The starting design is a nanobody modelled against a CoA-binding domain-containing protein. Its CDR3 lies along helical parts of the target, while CDR1, CDR2 and a framework tryptophan cover a largely hydrophobic patch alongside. Nothing here has been assayed: the structures and every effect on binding are computed predictions.

Target: MKGKKTLVVGASLNPNRYSNIAIKRLIDKGVETAAIGLREGKVLNVIIDTERKHFKDINTVTLYLNPKRQEDYYQYIIDLKPERVIFNPGTENMEFVKLLKDNNIDSEIACTLVLLSTNQY

Starting nanobody: DVQLVESGGGLVQAGGSLRLSCAASGFTLSDYWMYWGRQAPGKGREWVSGIFGGGGTIAYASSVKGRFTISRDNAKNTLYLQMNNLKPEDTALYYCARLDLLPSLTSYWGQGTQVTVSS

The two are predicted to dock like this:
Amino acid sequence: MKGKKTLVVGASLNPNRYSNIAIKRLIDKGVETAAIGLREGKVLNVIIDTERKHFKDINTVTLYLNPKRQEDYYQYIIDLKPERVIFNPGTENMEFVKLLKDNNIDSEIACTLVLLSTNQY
Amino acid sequence: DVQLVESGGGLVQAGGSLRLSCAASGFTLSDYWMYWGRQAPGKGREWVSGIFGGGGTIAYASSVKGRFTISRDNAKNTLYLQMNNLKPEDTALYYCARLDLLPSLTSYWGQGTQVTVSS
Repeated sequence: MKGKKTLVVGASLNPNRYSNIAIKRLIDKGVETAAIGLREGKVLNVIIDTERKHFKDINTVTLYLNPKRQEDYYQYIIDLKPERVIFNPGTENMEFVKLLKDNNIDSEIACTLVLLSTNQY
Repeated sequence: DVQLVESGGGLVQAGGSLRLSCAASGFTLSDYWMYWGRQAPGKGREWVSGIFGGGGTIAYASSVKGRFTISRDNAKNTLYLQMNNLKPEDTALYYCARLDLLPSLTSYWGQGTQVTVSS
């Protein structure tokens, strides 16, 4: 999946969390992957950073944060200038969708794991 | 034996409605992530709608949101897709799938049911 470098926001070290599984499946599908979460650590070879680093060349941001927790990330994600932001089930946020549209960033309400399994990522 | 058997497809005029069913056997449907996908002639597969997680979180592809409704009946071990306001571009083979997340990301599909929407 060339050119689909992905930032996982809301990443977890807990293997039972969907964001943890998503990191593993992104790597399995050959997607270059970065991650931000509350606890520093590693999932496979991906480091979970706790600071909002400026990651270069992010094509896709996939959200595993509820809408309330997304509020602290609006400007950070917009400044990354991704091509798209994916709102996984339970993360849908129409306020953020409007902000993204106003900044020429696509939004997609979808399940990252399903997109990966169907080769629609 | 894990089986998924889709039914309810057919020929319908644009603007019409169909209800698809997916009867599951060999497993308890509510224990798994389940989704509907479709494949139009000459096109790749696309996901349509799914029920995810233990809480039954529902999501729709943007092309069908507001027109299609996914549901399940746990007593009948059956997944449904209510399709309203059908358009010719909805013409496809519709299949239901069980998504296994572990040990690897694997989808188990039924054979599908054909939906044809005439103009």

Numbering is sequential along each chain, not by an antibody scheme. The binder's W33 rests on target Y18, C111 and L113, and its Y35 on V114 and T118. Framework W47 covers target A110 and V114, with a backbone hydrogen bond to Q120. In CDR2, F52 meets target P89, C111 and V114, and T57 also reaches P89. In CDR3, L101 lies on target Y18 and I21, with a backbone hydrogen bond to R25, and L105 sits against target R25, L116 and S117.

## Variant 1: L102->S + L105->W

Binder L102 only grazes target R25, while L105 rests on R25, L116 and S117. This variant's engagement with the target likely remains about steady, so the starting design stays the incumbent, the best so far. S102 gains a backbone hydrogen bond to target R25, and W105 lies against R25, D28 and K29, hydrogen bonding to D28. These gains may simply offset leaving L116 and S117.

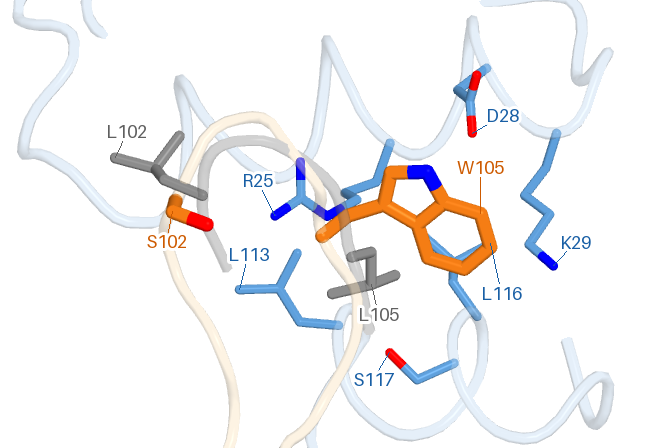
L102->S + L105->W near target R25, D28, K29, L116 and S117, with old side chains gray, new ones orange and target residues blue. The close-ups each come from a single predicted structure, whose polar contacts are dashed; the discussion ignores those that don't recur across predictions.

## Variant 2: W33->L + T57->E

W33 in CDR1 spans target Y18, C111 and L113, and T57 in CDR2 touches target P89. Predicted binding is improved, and both mutations carry forward. E57 keeps the proline contact, while L33 merely brushes Y18. The contacts do not explain the gain, and neither mutation can be credited alone.

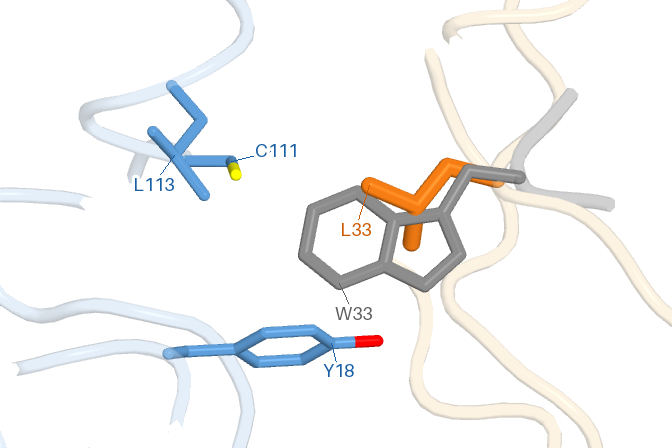
W33->L beside target Y18, C111 and L113.

## Variant 3: S104->W

S104 in CDR3 just reaches target R25. Should it become tryptophan, recognition is expected to deteriorate, so the serine stays. The variant cannot be placed reliably; perhaps the large ring is hard to accommodate by this charged stretch of helix.

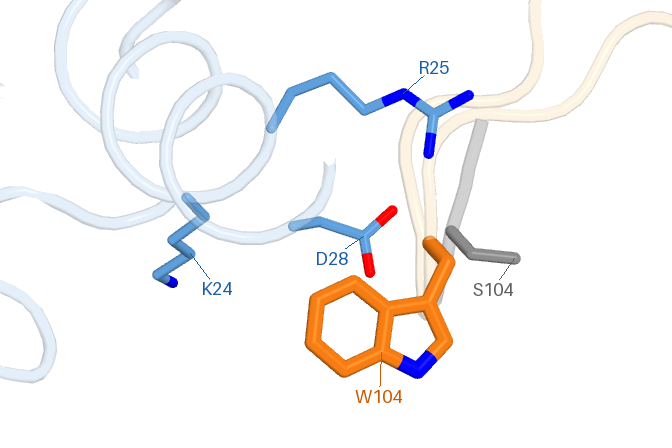
S104->W near target K24, R25 and D28.

## Variant 4: Y35->N

Binder Y35 lies against target V114 and T118. With asparagine there, engagement likely fades sharply, and the incumbent stands. No dependable pose emerges, but a short amide presumably cannot cover the methyl groups that the ring does.

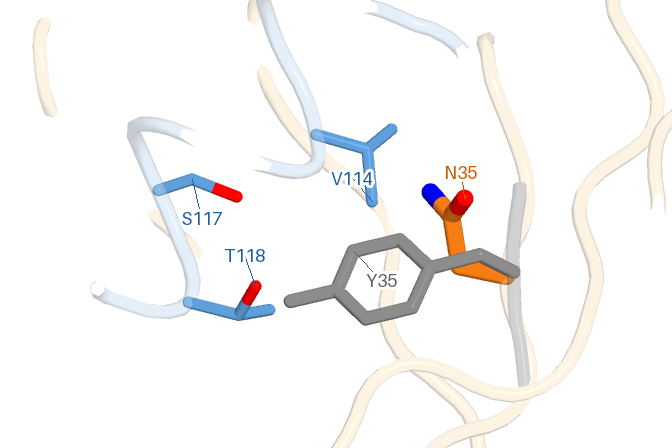
Y35->N, laid onto the incumbent's pose, with target V114, S117 and T118.

## Variant 5: L101->Q

In the incumbent, L101 nestles among target Y18, I21 and L113 and keeps its backbone hydrogen bond to R25. Modelled binding with glutamine is impaired, and leucine stays. The new contacts are uncertain, though a polar amide is probably a poor partner for this hydrophobic cluster.

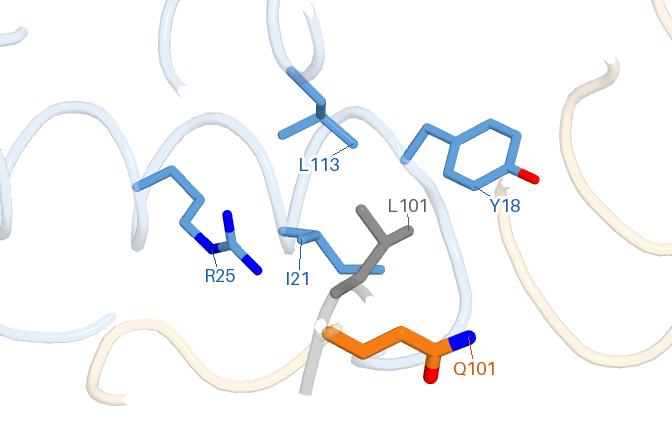
L101->Q among target Y18, I21, R25 and L113.

## Variant 6: L102->T + S107->I

Both CDR3 residues are peripheral, L102 skimming target R25 and S107 target S117. Should both mutations be made, recognition is predicted to deteriorate greatly, so neither is kept. The pose is unresolved, and such light contacts do not explain the loss. Two added beta-branched residues might alter the loop's shape.

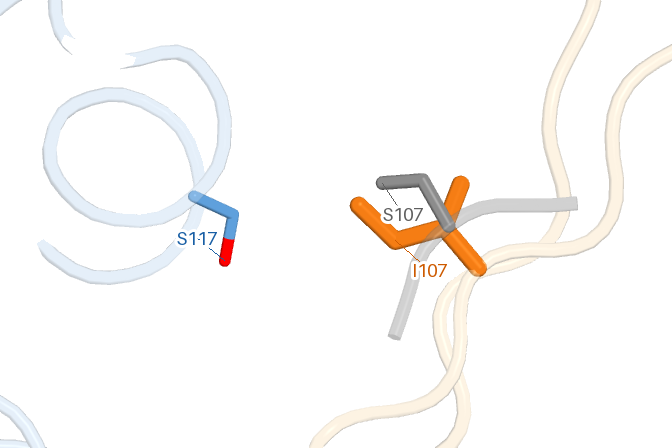
S107->I beside target S117.

## Variant 7: E57->W + P103->D

Binder E57 leans on target P89, and P103 in CDR3 has a backbone hydrogen bond to target R25. Engagement likely fades steeply, and the pair is dropped. Without a trustworthy pose, I can only suggest crowding by the tryptophan or a looser CDR3 once its proline is gone.

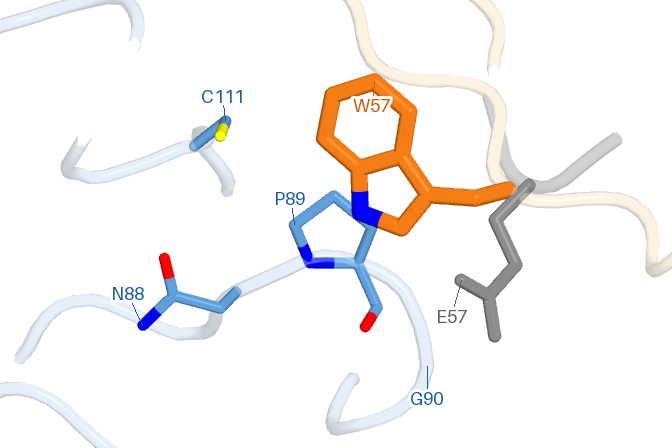
E57->W, laid onto the incumbent's pose, near target N88, P89, G90 and C111.

## Variant 8: Y35->H

Histidine replaces the binder tyrosine that covers target V114 and T118. Predicted binding is severely impaired, and Y35 stays. The model settles on no clear arrangement. A ring alone seems insufficient, perhaps because imidazole is smaller and more polar.

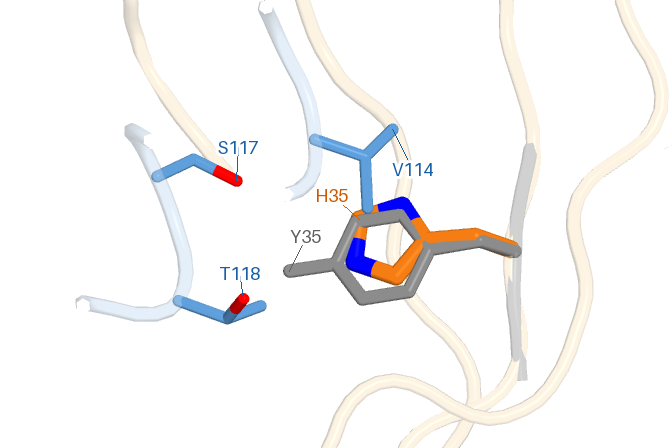
Y35->H, superposed on the incumbent's pose, with target V114, S117 and T118.

## Variant 9: L101->N + S104->D

Binder L101 occupies the target's Y18, I21 and L113 cluster, while S104 is at the fringe of target R25. With both changed, recognition is expected to deteriorate markedly, and the incumbent holds. The geometry is uncertain. Lost hydrophobic contact, a carboxylate near target D28, or both could be responsible.

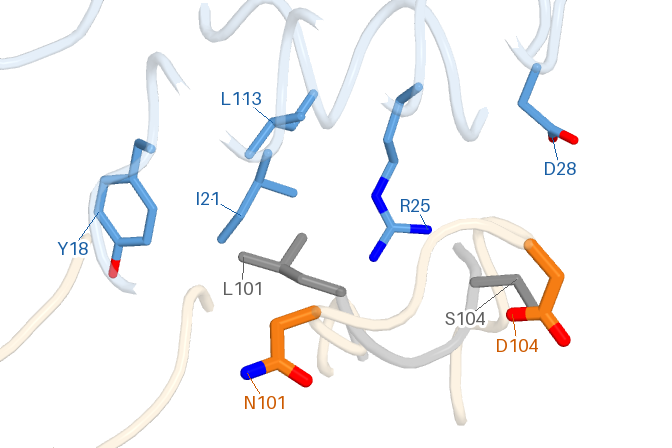
L101->N + S104->D with target Y18, I21, R25, D28 and L113.

## Variant 10: L101->F

The same binder leucine, on target Y18, I21 and L113, now becomes phenylalanine. Engagement likely remains much the same, and the incumbent keeps leucine. F101 meets the same residues and retains the backbone hydrogen bond to R25. Set beside glutamine, this suggests that hydrophobicity matters more here than exact shape.

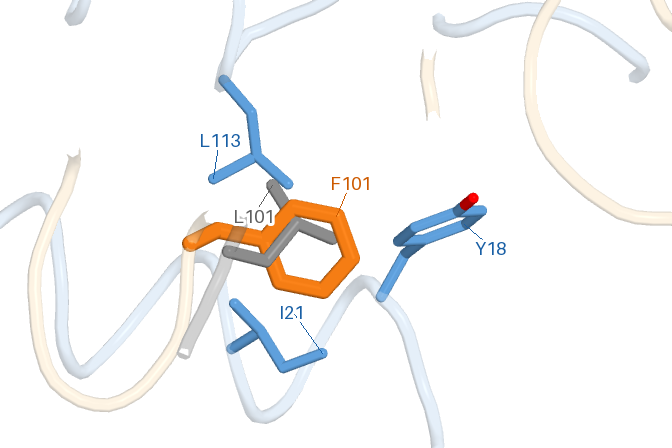
L101->F against target Y18, I21 and L113.

## Variant 11: G53->I + I58->N

In CDR2, G53 has only glancing contact with target Y18, as does I58 with target E92. Computed binding is heavily impaired, and both mutations are discarded. There is no reliable pose to interpret. Position 53 may need glycine's small size or backbone freedom, but the pair cannot be separated.

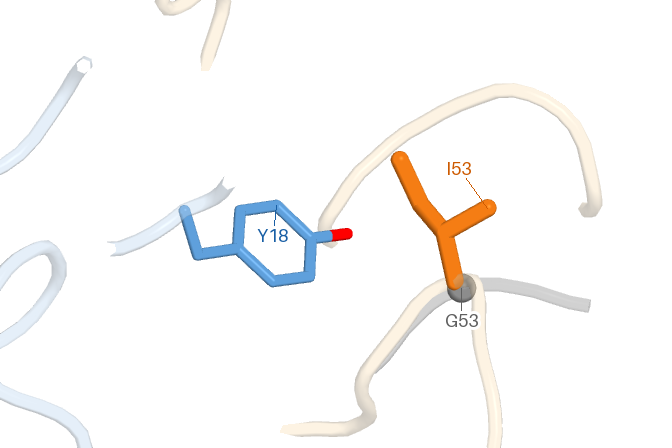
G53->I next to target Y18.

## Variant 12: E57->S + L99->F

Binder E57 contacts target P89, and L99 in CDR3 presses against L113, V114 and S117 on a target helix. Should these mutations be made, predicted recognition deteriorates sharply, leaving the incumbent in place. The variant's placement is doubtful. Phenylalanine may be too bulky against the helix, though losing the glutamate could also matter.

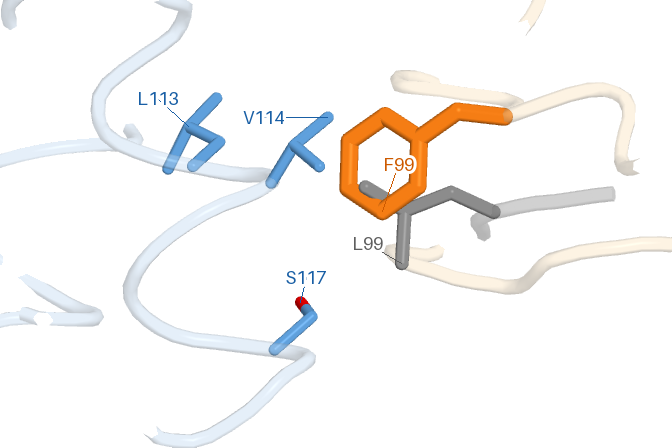
L99->F facing target L113, V114 and S117.

## Variant 13: F52->E + L102->Q

Binder F52 covers target P89, C111 and V114, while L102 hardly reaches target R25. Engagement likely intensifies, and this variant becomes the incumbent. E52 lies against target Y18 and P89, and Q102 picks up target I21. Elsewhere, binder E57 gains target G90, and binder A59 gains target A110. The added contacts may outweigh those lost with the ring, but this comparison cannot say which mutation helps.

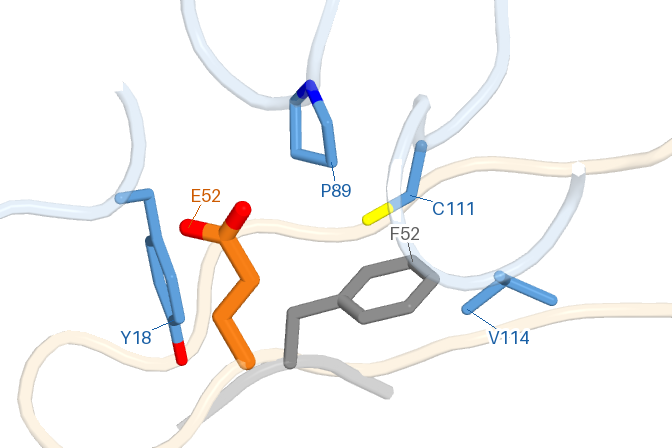
F52->E among target Y18, P89, C111 and V114.

## Variant 14: L99->I + Q102->F

Binder L99 sits on target L113, V114 and S117, and Q102 on target I21. Modelled binding is greatly impaired, so neither mutation is retained. No convincing pose results. Isoleucine's branching may fit the helix poorly, or phenylalanine may not fit where glutamine does.

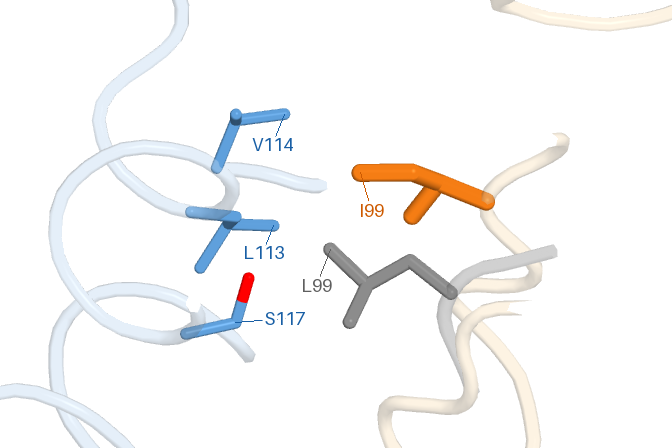
L99->I facing target L113, V114 and S117.

## Variant 15: E52->F

Binder E52, against target Y18 and P89, reverts to phenylalanine while Q102 stays. Recognition is expected to improve, making this the new incumbent. F52 again covers target P89, C111 and V114, although binder W47, E57 and A59 lose target L115, G90 and A110, respectively. Burying that nonpolar patch under a ring is probably worth more than those contacts. This design differs from variant 2 only by L102->Q, which points to the glutamine as the helpful half of variant 13.

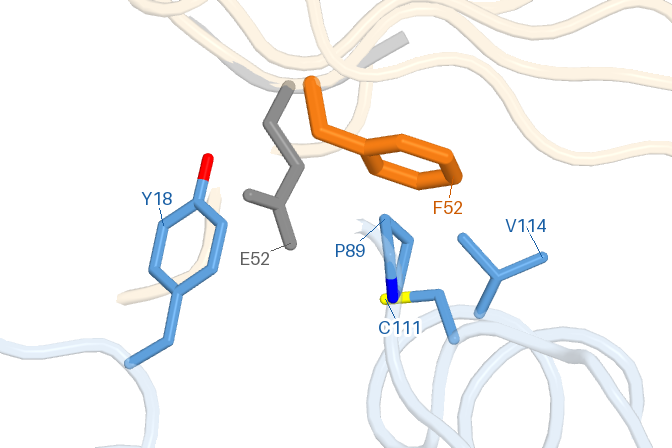
E52->F among target Y18, P89, C111 and V114.

## Variant 16: Y35->S + S104->D

Binder Y35 still covers target V114 and T118, and S104 lightly touches target R25. This variant's engagement likely fades drastically, and it is set aside. Its contacts cannot be read with confidence. The loss fits the other replacements of Y35 by smaller residues, though the aspartate may contribute.

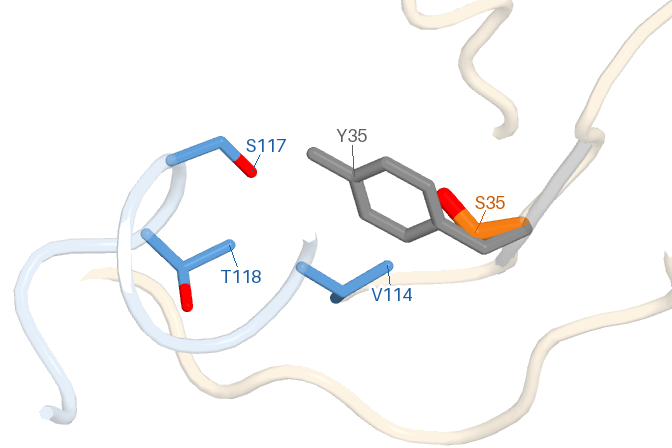
Y35->S, laid onto the incumbent's pose, with target V114, S117 and T118.

## Variant 17: S104->D + L105->D

In CDR3, S104 brushes target R25, and L105 lies across target R25, L116 and S117. Predicted binding with two aspartates is severely impaired, and the incumbent is unchanged. D104 sits close to the like-charged target D28, and D105 only skims D28 and K29. Binder D100 gains a backbone hydrogen bond to target R25, but L99, L101 and Q102 lose target S117, L113 and I21, respectively. Repulsion and lost hydrophobic contact together plausibly unsettle the loop.

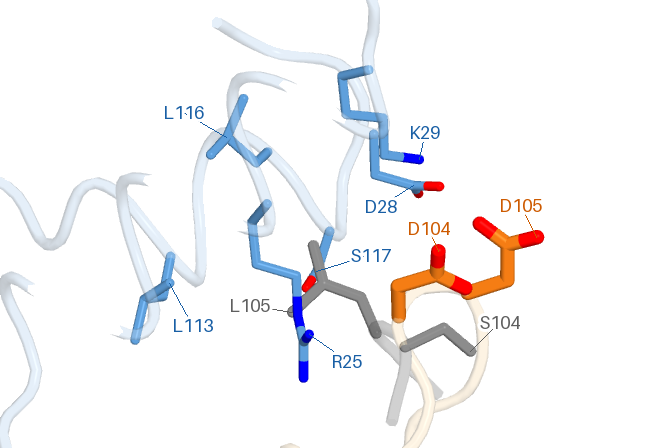
S104->D + L105->D near target R25, D28, K29, L116 and S117.

## What the target wants

The best design overall is variant 15, carrying W33->L + T57->E + L102->Q. It is predicted to bind far better than the start, and its interface is modelled with confidence.

Final nanobody: DVQLVESGGGLVQAGGSLRLSCAASGFTLSDYLMYWGRQAPGKGREWVSGIFGGGGEIAYASSVKGRFTISRDNAKNTLYLQMNNLKPEDTALYYCARLDLQPSLTSYWGQGTQVTVSS

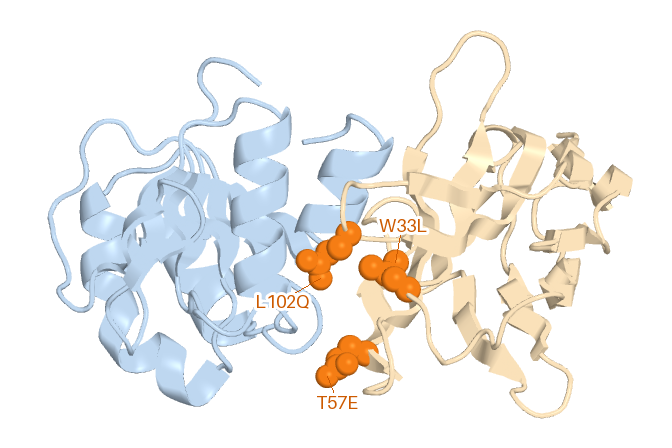
The final complex, with the target pale blue, the binder pale orange and the changed side chains L33, E57 and Q102 as orange spheres.

The predictions favor an aromatic core around target V114: binder Y35 reaching T118, F52 covering P89 and C111, and W47, never varied here, on A110. In CDR3 they favor a hydrophobic side chain at 101, leucine or phenylalanine, against target Y18, I21 and L113. Glutamine suits 102, where it reaches target I21, and its neighbors L101 and P103 hold target R25 through backbone hydrogen bonds. Position 105 appears to suit a large side chain, leucine or, alongside S102, tryptophan. Binder L33 and E57 are favored as a pair.

They disfavor smaller polar residues at binder position 35, amides at 101, glutamate in place of F52, and tryptophan at 104. Acidic residues at 104 and 105 together also fare badly, probably in part because target D28 lies right beside the inviting R25. Binder G53, I58, L99, P103 and S107 are safest left alone, although the evidence for each comes only from paired mutations.